Client: How does a small protein grip a surface where greasy tryptophans and exposed backbone sit among charged side chains? That is the problem posed by this site on the bacterial Pathogenicity locus protein.

The target, possibly one domain of the full protein: MPIRSKAKTKTPKLPLTEAERTQLRRAKLLLTEVGSQHPEHLSAQLGTSFERARELIALAAFQSVPSIGPKLAEDLVLLGYYSLSELHGLKGADLIDALEGKYGCQIDPCVEDQLRCVIHHAENPGSDKQWWDFTGERKAYREQHGYPPNRPKPR

The starting minibinder, 88 residues long: ESRAQRSIRRFRRRFPNISEDGWEVFRGFLRQILEDLEDSDDDDVDLSYYGFNEALFKRFFPNADFNEFLEFVEEEGRQRSFFRRLLR

The two are predicted to dock like this:
Amino acid sequence: MPIRSKAKTKTPKLPLTEAERTQLRRAKLLLTEVGSQHPEHLSAQLGTSFERARELIALAAFQSVPSIGPKLAEDLVLLGYYSLSELHGLKGADLIDALEGKYGCQIDPCVEDQLRCVIHHAENPGSDKQWWDFTGERKAYREQHGYPPNRPKPR
Amino acid sequence: ESRAQRSIRRFRRRFPNISEDGWEVFRGFLRQILEDLEDSDDDDVDLSYYGFNEALFKRFFPNADFNEFLEFVEEEGRQRSFFRRLLR
């Protein structure tokens, strides 16, 4: 009989090397379990650096958020975030502005909605909201406050 | 009329009951998928990974049949190519 609460866990898409995939199989560690590992333990199991293990854990943890894919997880790591708890109290508008700065160009507005969604889930564990539930909030915010004067050009 | 314009017209005529705000959100969802697959050869889009199922499909298209949507996508060709046409 399926357990309803466990059916909500999705499998993260991780940029594993062949060697890392082999070591996960040998350790019988599921991809869905990576995000809850301690970095030193995962590092030992995979034969990787602490920093690589920390990155993989972060990518997996961010993808545990409903509607959030591997590209947004990579963007959060690019901004220097490695856990959901670090997102608590942040503003999605600030994160997208910083991300556009890193990219040097404007990014699809729905990425801001995804950032708002990830922050929301960091602050509200168990929420069922998806990133498209934040589109209205983003449009209202940008209508009232606009964008930074030094915003990069469109791609 | 371009091929993309024909695809958009045919799709919207077949699945007409989406608001303009819903349409823009749906197109944003398609952009997310395409960006996630940018470095992949895989044309098989795993919609369930993003939480896209029949129930969510009916939020965008409340009077539409999910299986008809899947068939329409298959008839239009490769999923990534079709999604790109809807975004033009």

Consultant: It has to cover the rings while supplying partners for any polar groups it takes out of water. The structures and effects I describe are a model's predictions, plausible but not verified by measurement.

Client: Is binding predicted to be worse or better with Q32→N, in the binder's second helix?

Consultant: Far worse. Q32 hydrogen-bonds to the target's S67 backbone and to W131, and rests against its Q114 and W131. Asparagine keeps the amide but is one carbon shorter, so it may be unable to span those partners. The mutant has no reliable placement on the target, and the starting design remains the current lead.

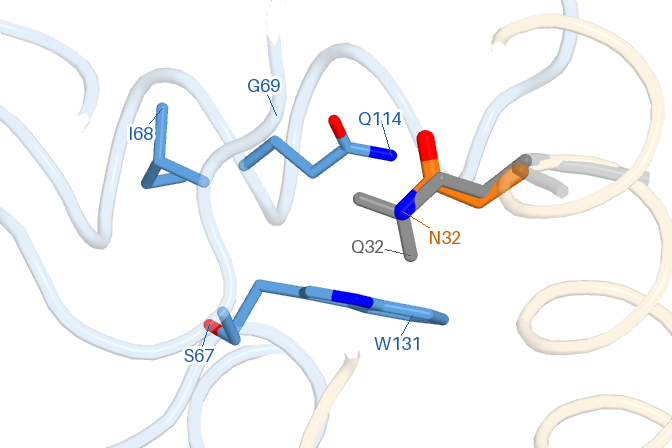
Q32→N near target S67, Q114 and W131, with the old side chain gray, the new one orange and target residues blue. In every panel, a dashed line is a polar contact in that particular model; the text counts only contacts that most of the models share.

Client: How does Q32→G affect the computed thermodynamic favourability of binding?

Consultant: It goes down steeply, and the swap is dropped. Glycine has no side chain to offer the target's S67 or W131, and it also tends to loosen helices. Either could explain why no convincing complex emerges.

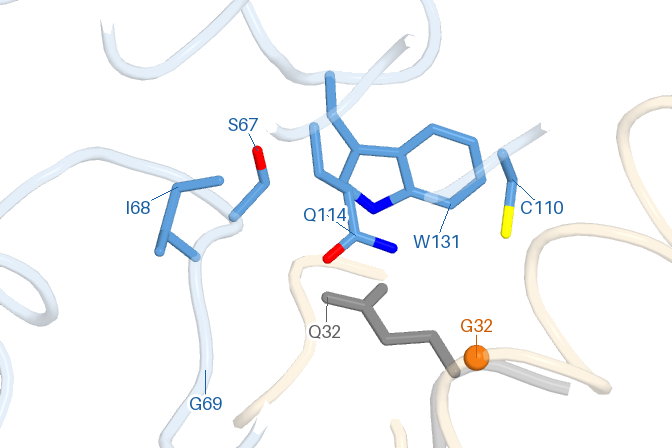
Q32→G beside target S67, C110, Q114 and W131.

Client: True or false: F29→Y together with Q32→L would cost the binder some binding.

Consultant: True, much of the predicted binding is lost, so neither is kept. F29, also in the second helix, lies against target W132. Tyrosine adds a hydroxyl to that ring, while leucine removes the amide at binder position 32. The mutant cannot be placed with confidence, and this pair alone cannot apportion the blame.

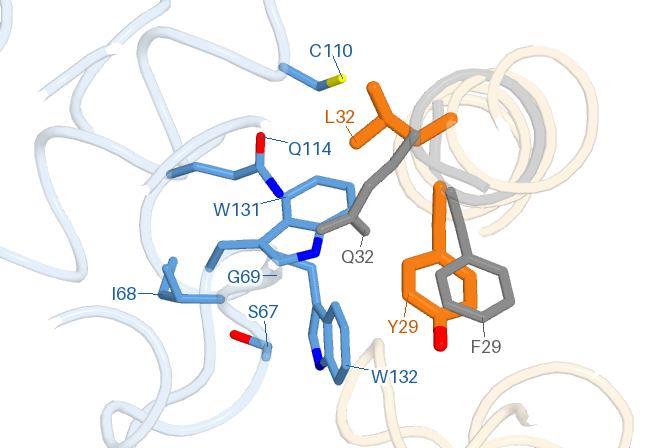
F29→Y and Q32→L with target S67, Q114, W131 and W132.

Client: Does D36→Y, further along that helix, undermine what the current lead already does well?

Consultant: Yes, it weakens modelled binding and is set aside. D36 touches target P70 and hydrogen-bonds to the backbone of K71. Tyrosine instead meets target K13, with a backbone hydrogen bond. Meanwhile binder Q32 loses its close fit against target W131, as does binder Y49 against P70. The bulky ring probably shifts how the binder sits.

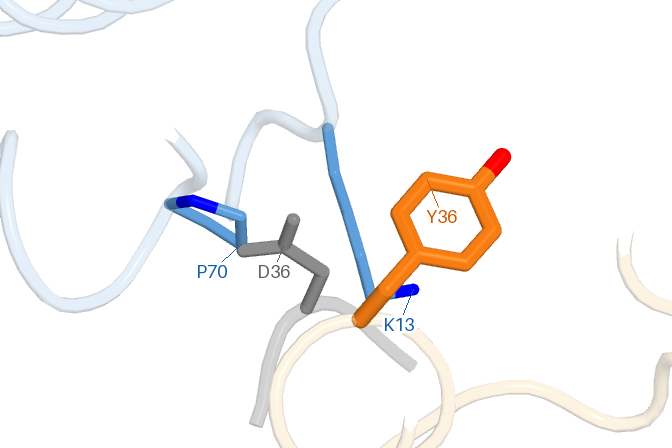
D36→Y near target K13 and P70, with the old binder laid onto the new pose.

Client: Is expected binding worse or better with Q32→L alone?

Consultant: Far worse, with no dependable bound arrangement, so the starting design stays. Leucine is about glutamine's size, but its side chain cannot hydrogen-bond to target S67 or W131, which suggests that filling the space is not enough. This swap could account for the paired mutant's failure, leaving the effect of F29→Y unknown.

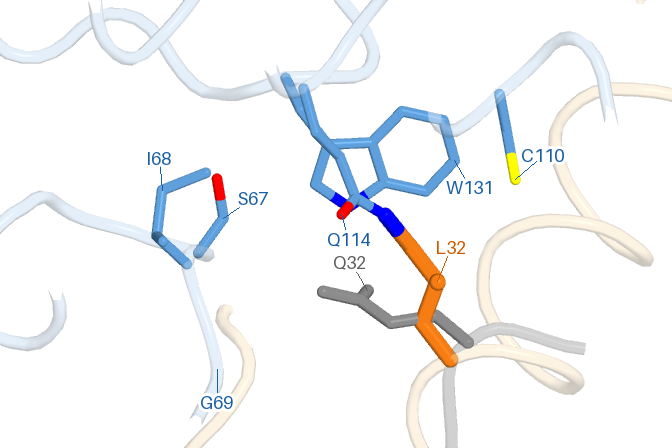
Q32→L among target S67, C110, Q114 and W131.

Client: What happens to the favourability of binding with Q5→E, in the first helix?

Consultant: It goes up in the prediction, and this mutant becomes the current lead. Neither residue keeps steady contact with the target. Elsewhere, binder Y49 gains a backbone hydrogen bond to target K10, while binder R59 loses its salt bridge to target D133. These contacts don't readily explain the gain.

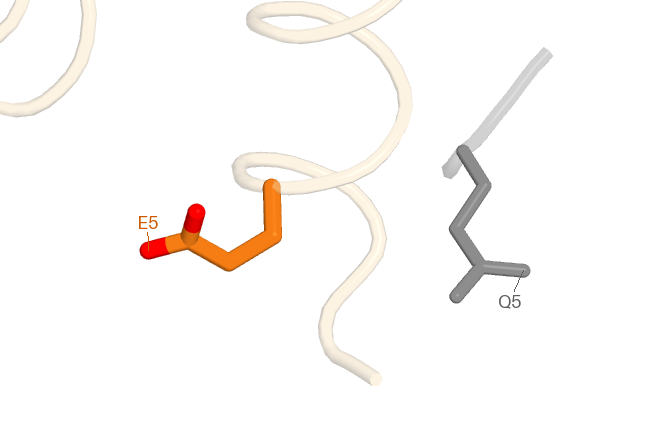
Q5→E, with the old binder laid onto the new pose and no target residue close enough to draw.

Client: True or false: the loop swaps G51→N and F61→M, made together, would cost some binding.

Consultant: False; predicted binding improves, and both are carried forward. G51 only grazes target Q130 and W132, whereas asparagine settles against Q130 and hydrogen-bonds to it. Binder position 61 has no lasting contact either way. Binder V25 loses touch with target T135, and the Y49 bond to target K10 disappears. The new amide is a plausible source of the gain, but neither swap is tested alone.

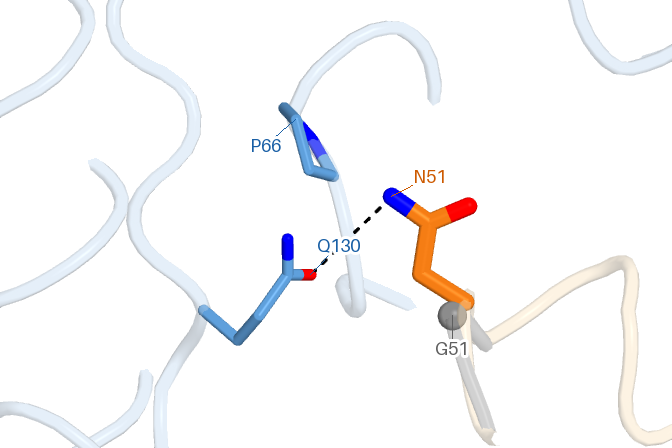
G51→N beside target P66 and Q130.

Client: Does L56→D, in the third helix, undermine the current lead?

Consultant: No, it builds on it, with better computed binding, and is kept. Leucine simply leans on target W132. Aspartate retains that contact, hydrogen-bonds to W132 and forms a salt bridge with target R4. Tryptophan has a ring NH as well as a greasy face, so a carboxylate may suit a spot between it and an arginine. Binder V25 also gains contact with target W131 and T135, and binder Y50 makes a backbone-to-backbone hydrogen bond with target S67.

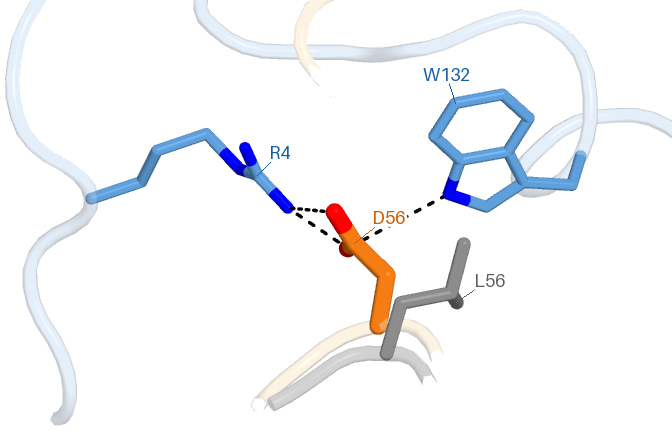
L56→D with target R4 and W132.

Client: Is binding worse or better with S48→D?

Consultant: Neither; the prediction is about unchanged, and serine stays. This loop position makes no steady target contact with either residue, so the added charge apparently finds no partner.

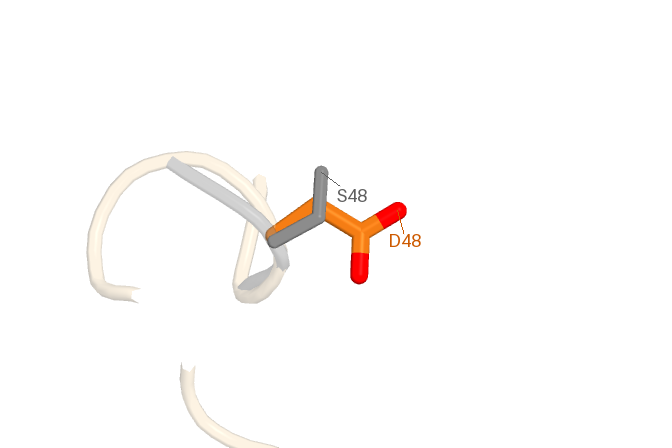
S48→D, with no target residue near enough to draw.

Client: How is the favourability of binding affected by D36→I with F60→Y?

Consultant: It is predicted to fall sharply, and both are discarded. Isoleucine cannot reproduce the hydrogen bond from D36 to the target's K71 backbone. F60, in the third helix, nestles against target W132, where an extra hydroxyl might fit poorly. With no trustworthy structure for the complex, either swap or both could be responsible.

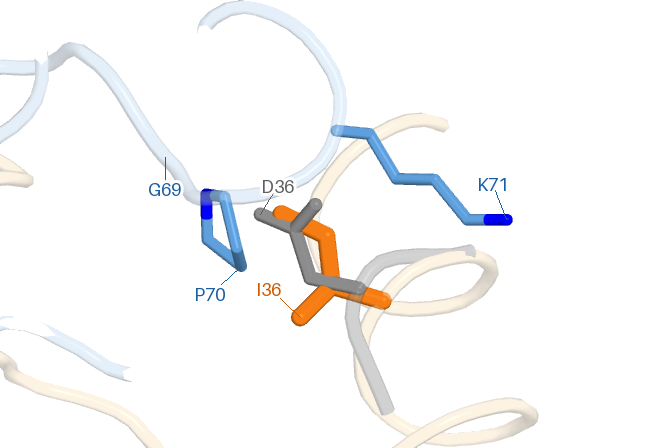
D36→I near target G69, P70 and K71, with the mutant laid onto the earlier design's pose.

Client: True or false: V25→I, in the second helix, would cost some binding.

Consultant: False; modelled binding is retained. Both side chains touch target W131, W132 and T135. The patch seems to have room for another carbon without rewarding it, so the current lead keeps valine.

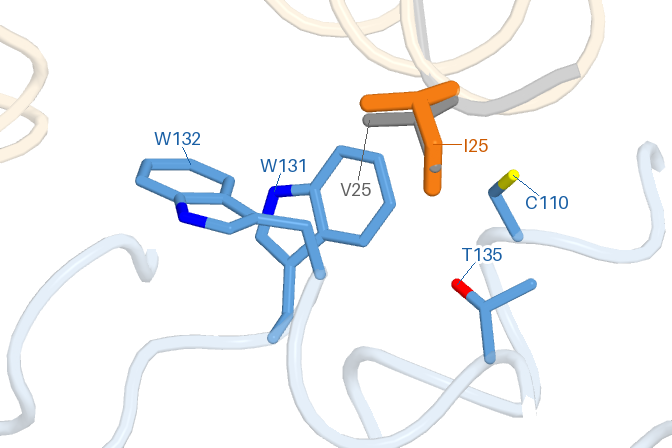
V25→I against target W131, W132 and T135.

Client: Does Q32→N undermine the current lead, now that the binder carries other swaps?

Consultant: Yes, expected binding is worse, and glutamine stays. This time the mutant can be placed: asparagine hydrogen-bonds to target Q114, giving up the bonds to the S67 backbone and W131. Binder E24 and Y50 also lose their close fit with target K139 and S67 respectively, and binder N51 loses its backbone bond to target R4. That supports the idea that glutamine's reach matters.

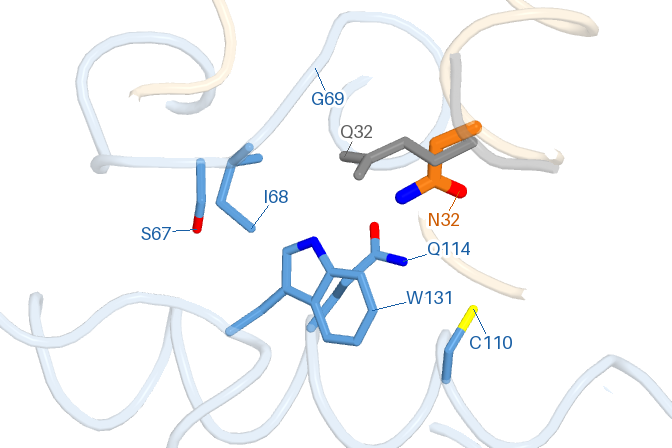
Q32→N with target S67, C110, Q114 and W131.

Client: Is binding worse or better with the loop swap D42→E?

Consultant: Neither; computed binding is much the same, and the swap is not adopted. Aspartate only brushes target K13, while the longer glutamate forms a salt bridge with it. Such pairs often yield little when water competes for the charges, which may be the case here.

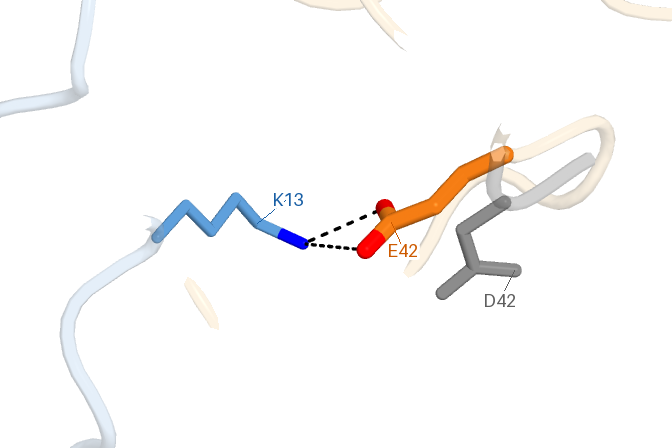
D42→E next to target K13.

Client: What does the reversal E5→Q do to the favourability of binding?

Consultant: It is essentially unaffected in the model, so glutamate remains. Again, neither residue holds a target contact. The earlier benefit of Q5→E may depend on the rest of the sequence, or reflect variation between predictions.

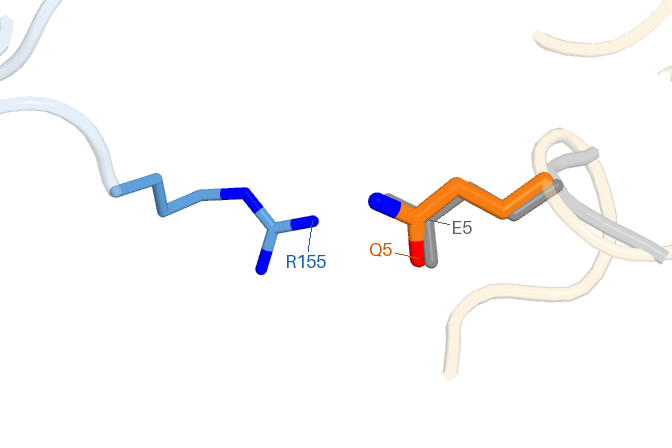
E5→Q with target R155.

Client: True or false: Y49→W would cost the binder some of its hold.

Consultant: False; predicted binding holds about level, and tyrosine is kept. Either ring at this loop position lies against target K10, K13, G69 and P70. Tryptophan trades the hydrogen bonds with target Q63 and K10 for a bond to the T11 backbone, while binder V25 slips away from target T135. The shared aromatic contact may matter more than the particular bonds.

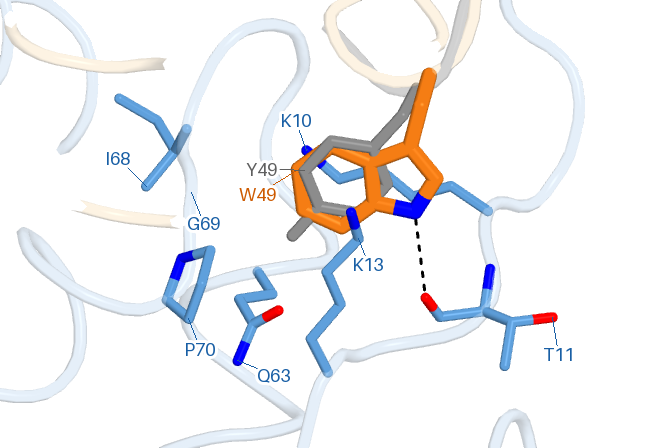
Y49→W among target K10, T11, K13, Q63, G69 and P70.

Client: Which design comes out best overall?

Consultant: The one carrying Q5→E, G51→N, L56→D and F61→M. It is predicted to bind far better than the start, with a confidently modelled interface.

Its sequence: ESRAERSIRRFRRRFPNISEDGWEVFRGFLRQILEDLEDSDDDDVDLSYYNFNEADFKRFMPNADFNEFLEFVEEEGRQRSFFRRLLR

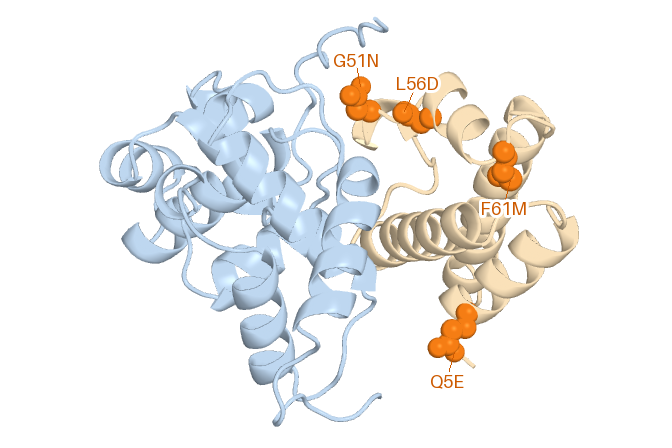
The whole final complex, with the target pale blue, the binder pale orange and side chains that differ from the start as orange spheres.

Client: So what does this target want from a binder?

Consultant: The predictions favour glutamine at binder position 32, long and polar enough to link the target's S67 backbone with W131, and aspartate at 36 for the target's K71 backbone. Hydrophobic binder residues V25, F29, F52 and F60 cover the target's W131–W132 patch. At its edge, aspartate at 56 is preferred to leucine, engaging target R4 and W132. Asparagine at 51 meets target Q130, though its benefit is not separated from that of methionine at 61. Position 49 accepts tyrosine or tryptophan, and 25 valine or isoleucine.

Around these, binder D21, E24 and D39 pair with positive target residues, and binder R27, R31 and R59 with negative ones, although no swap tests them. A new charge at 48 or a longer acid at 42 brings no predicted gain. The predictions argue against shortening Q32 or removing its amide, and against putting a bulky ring in place of D36.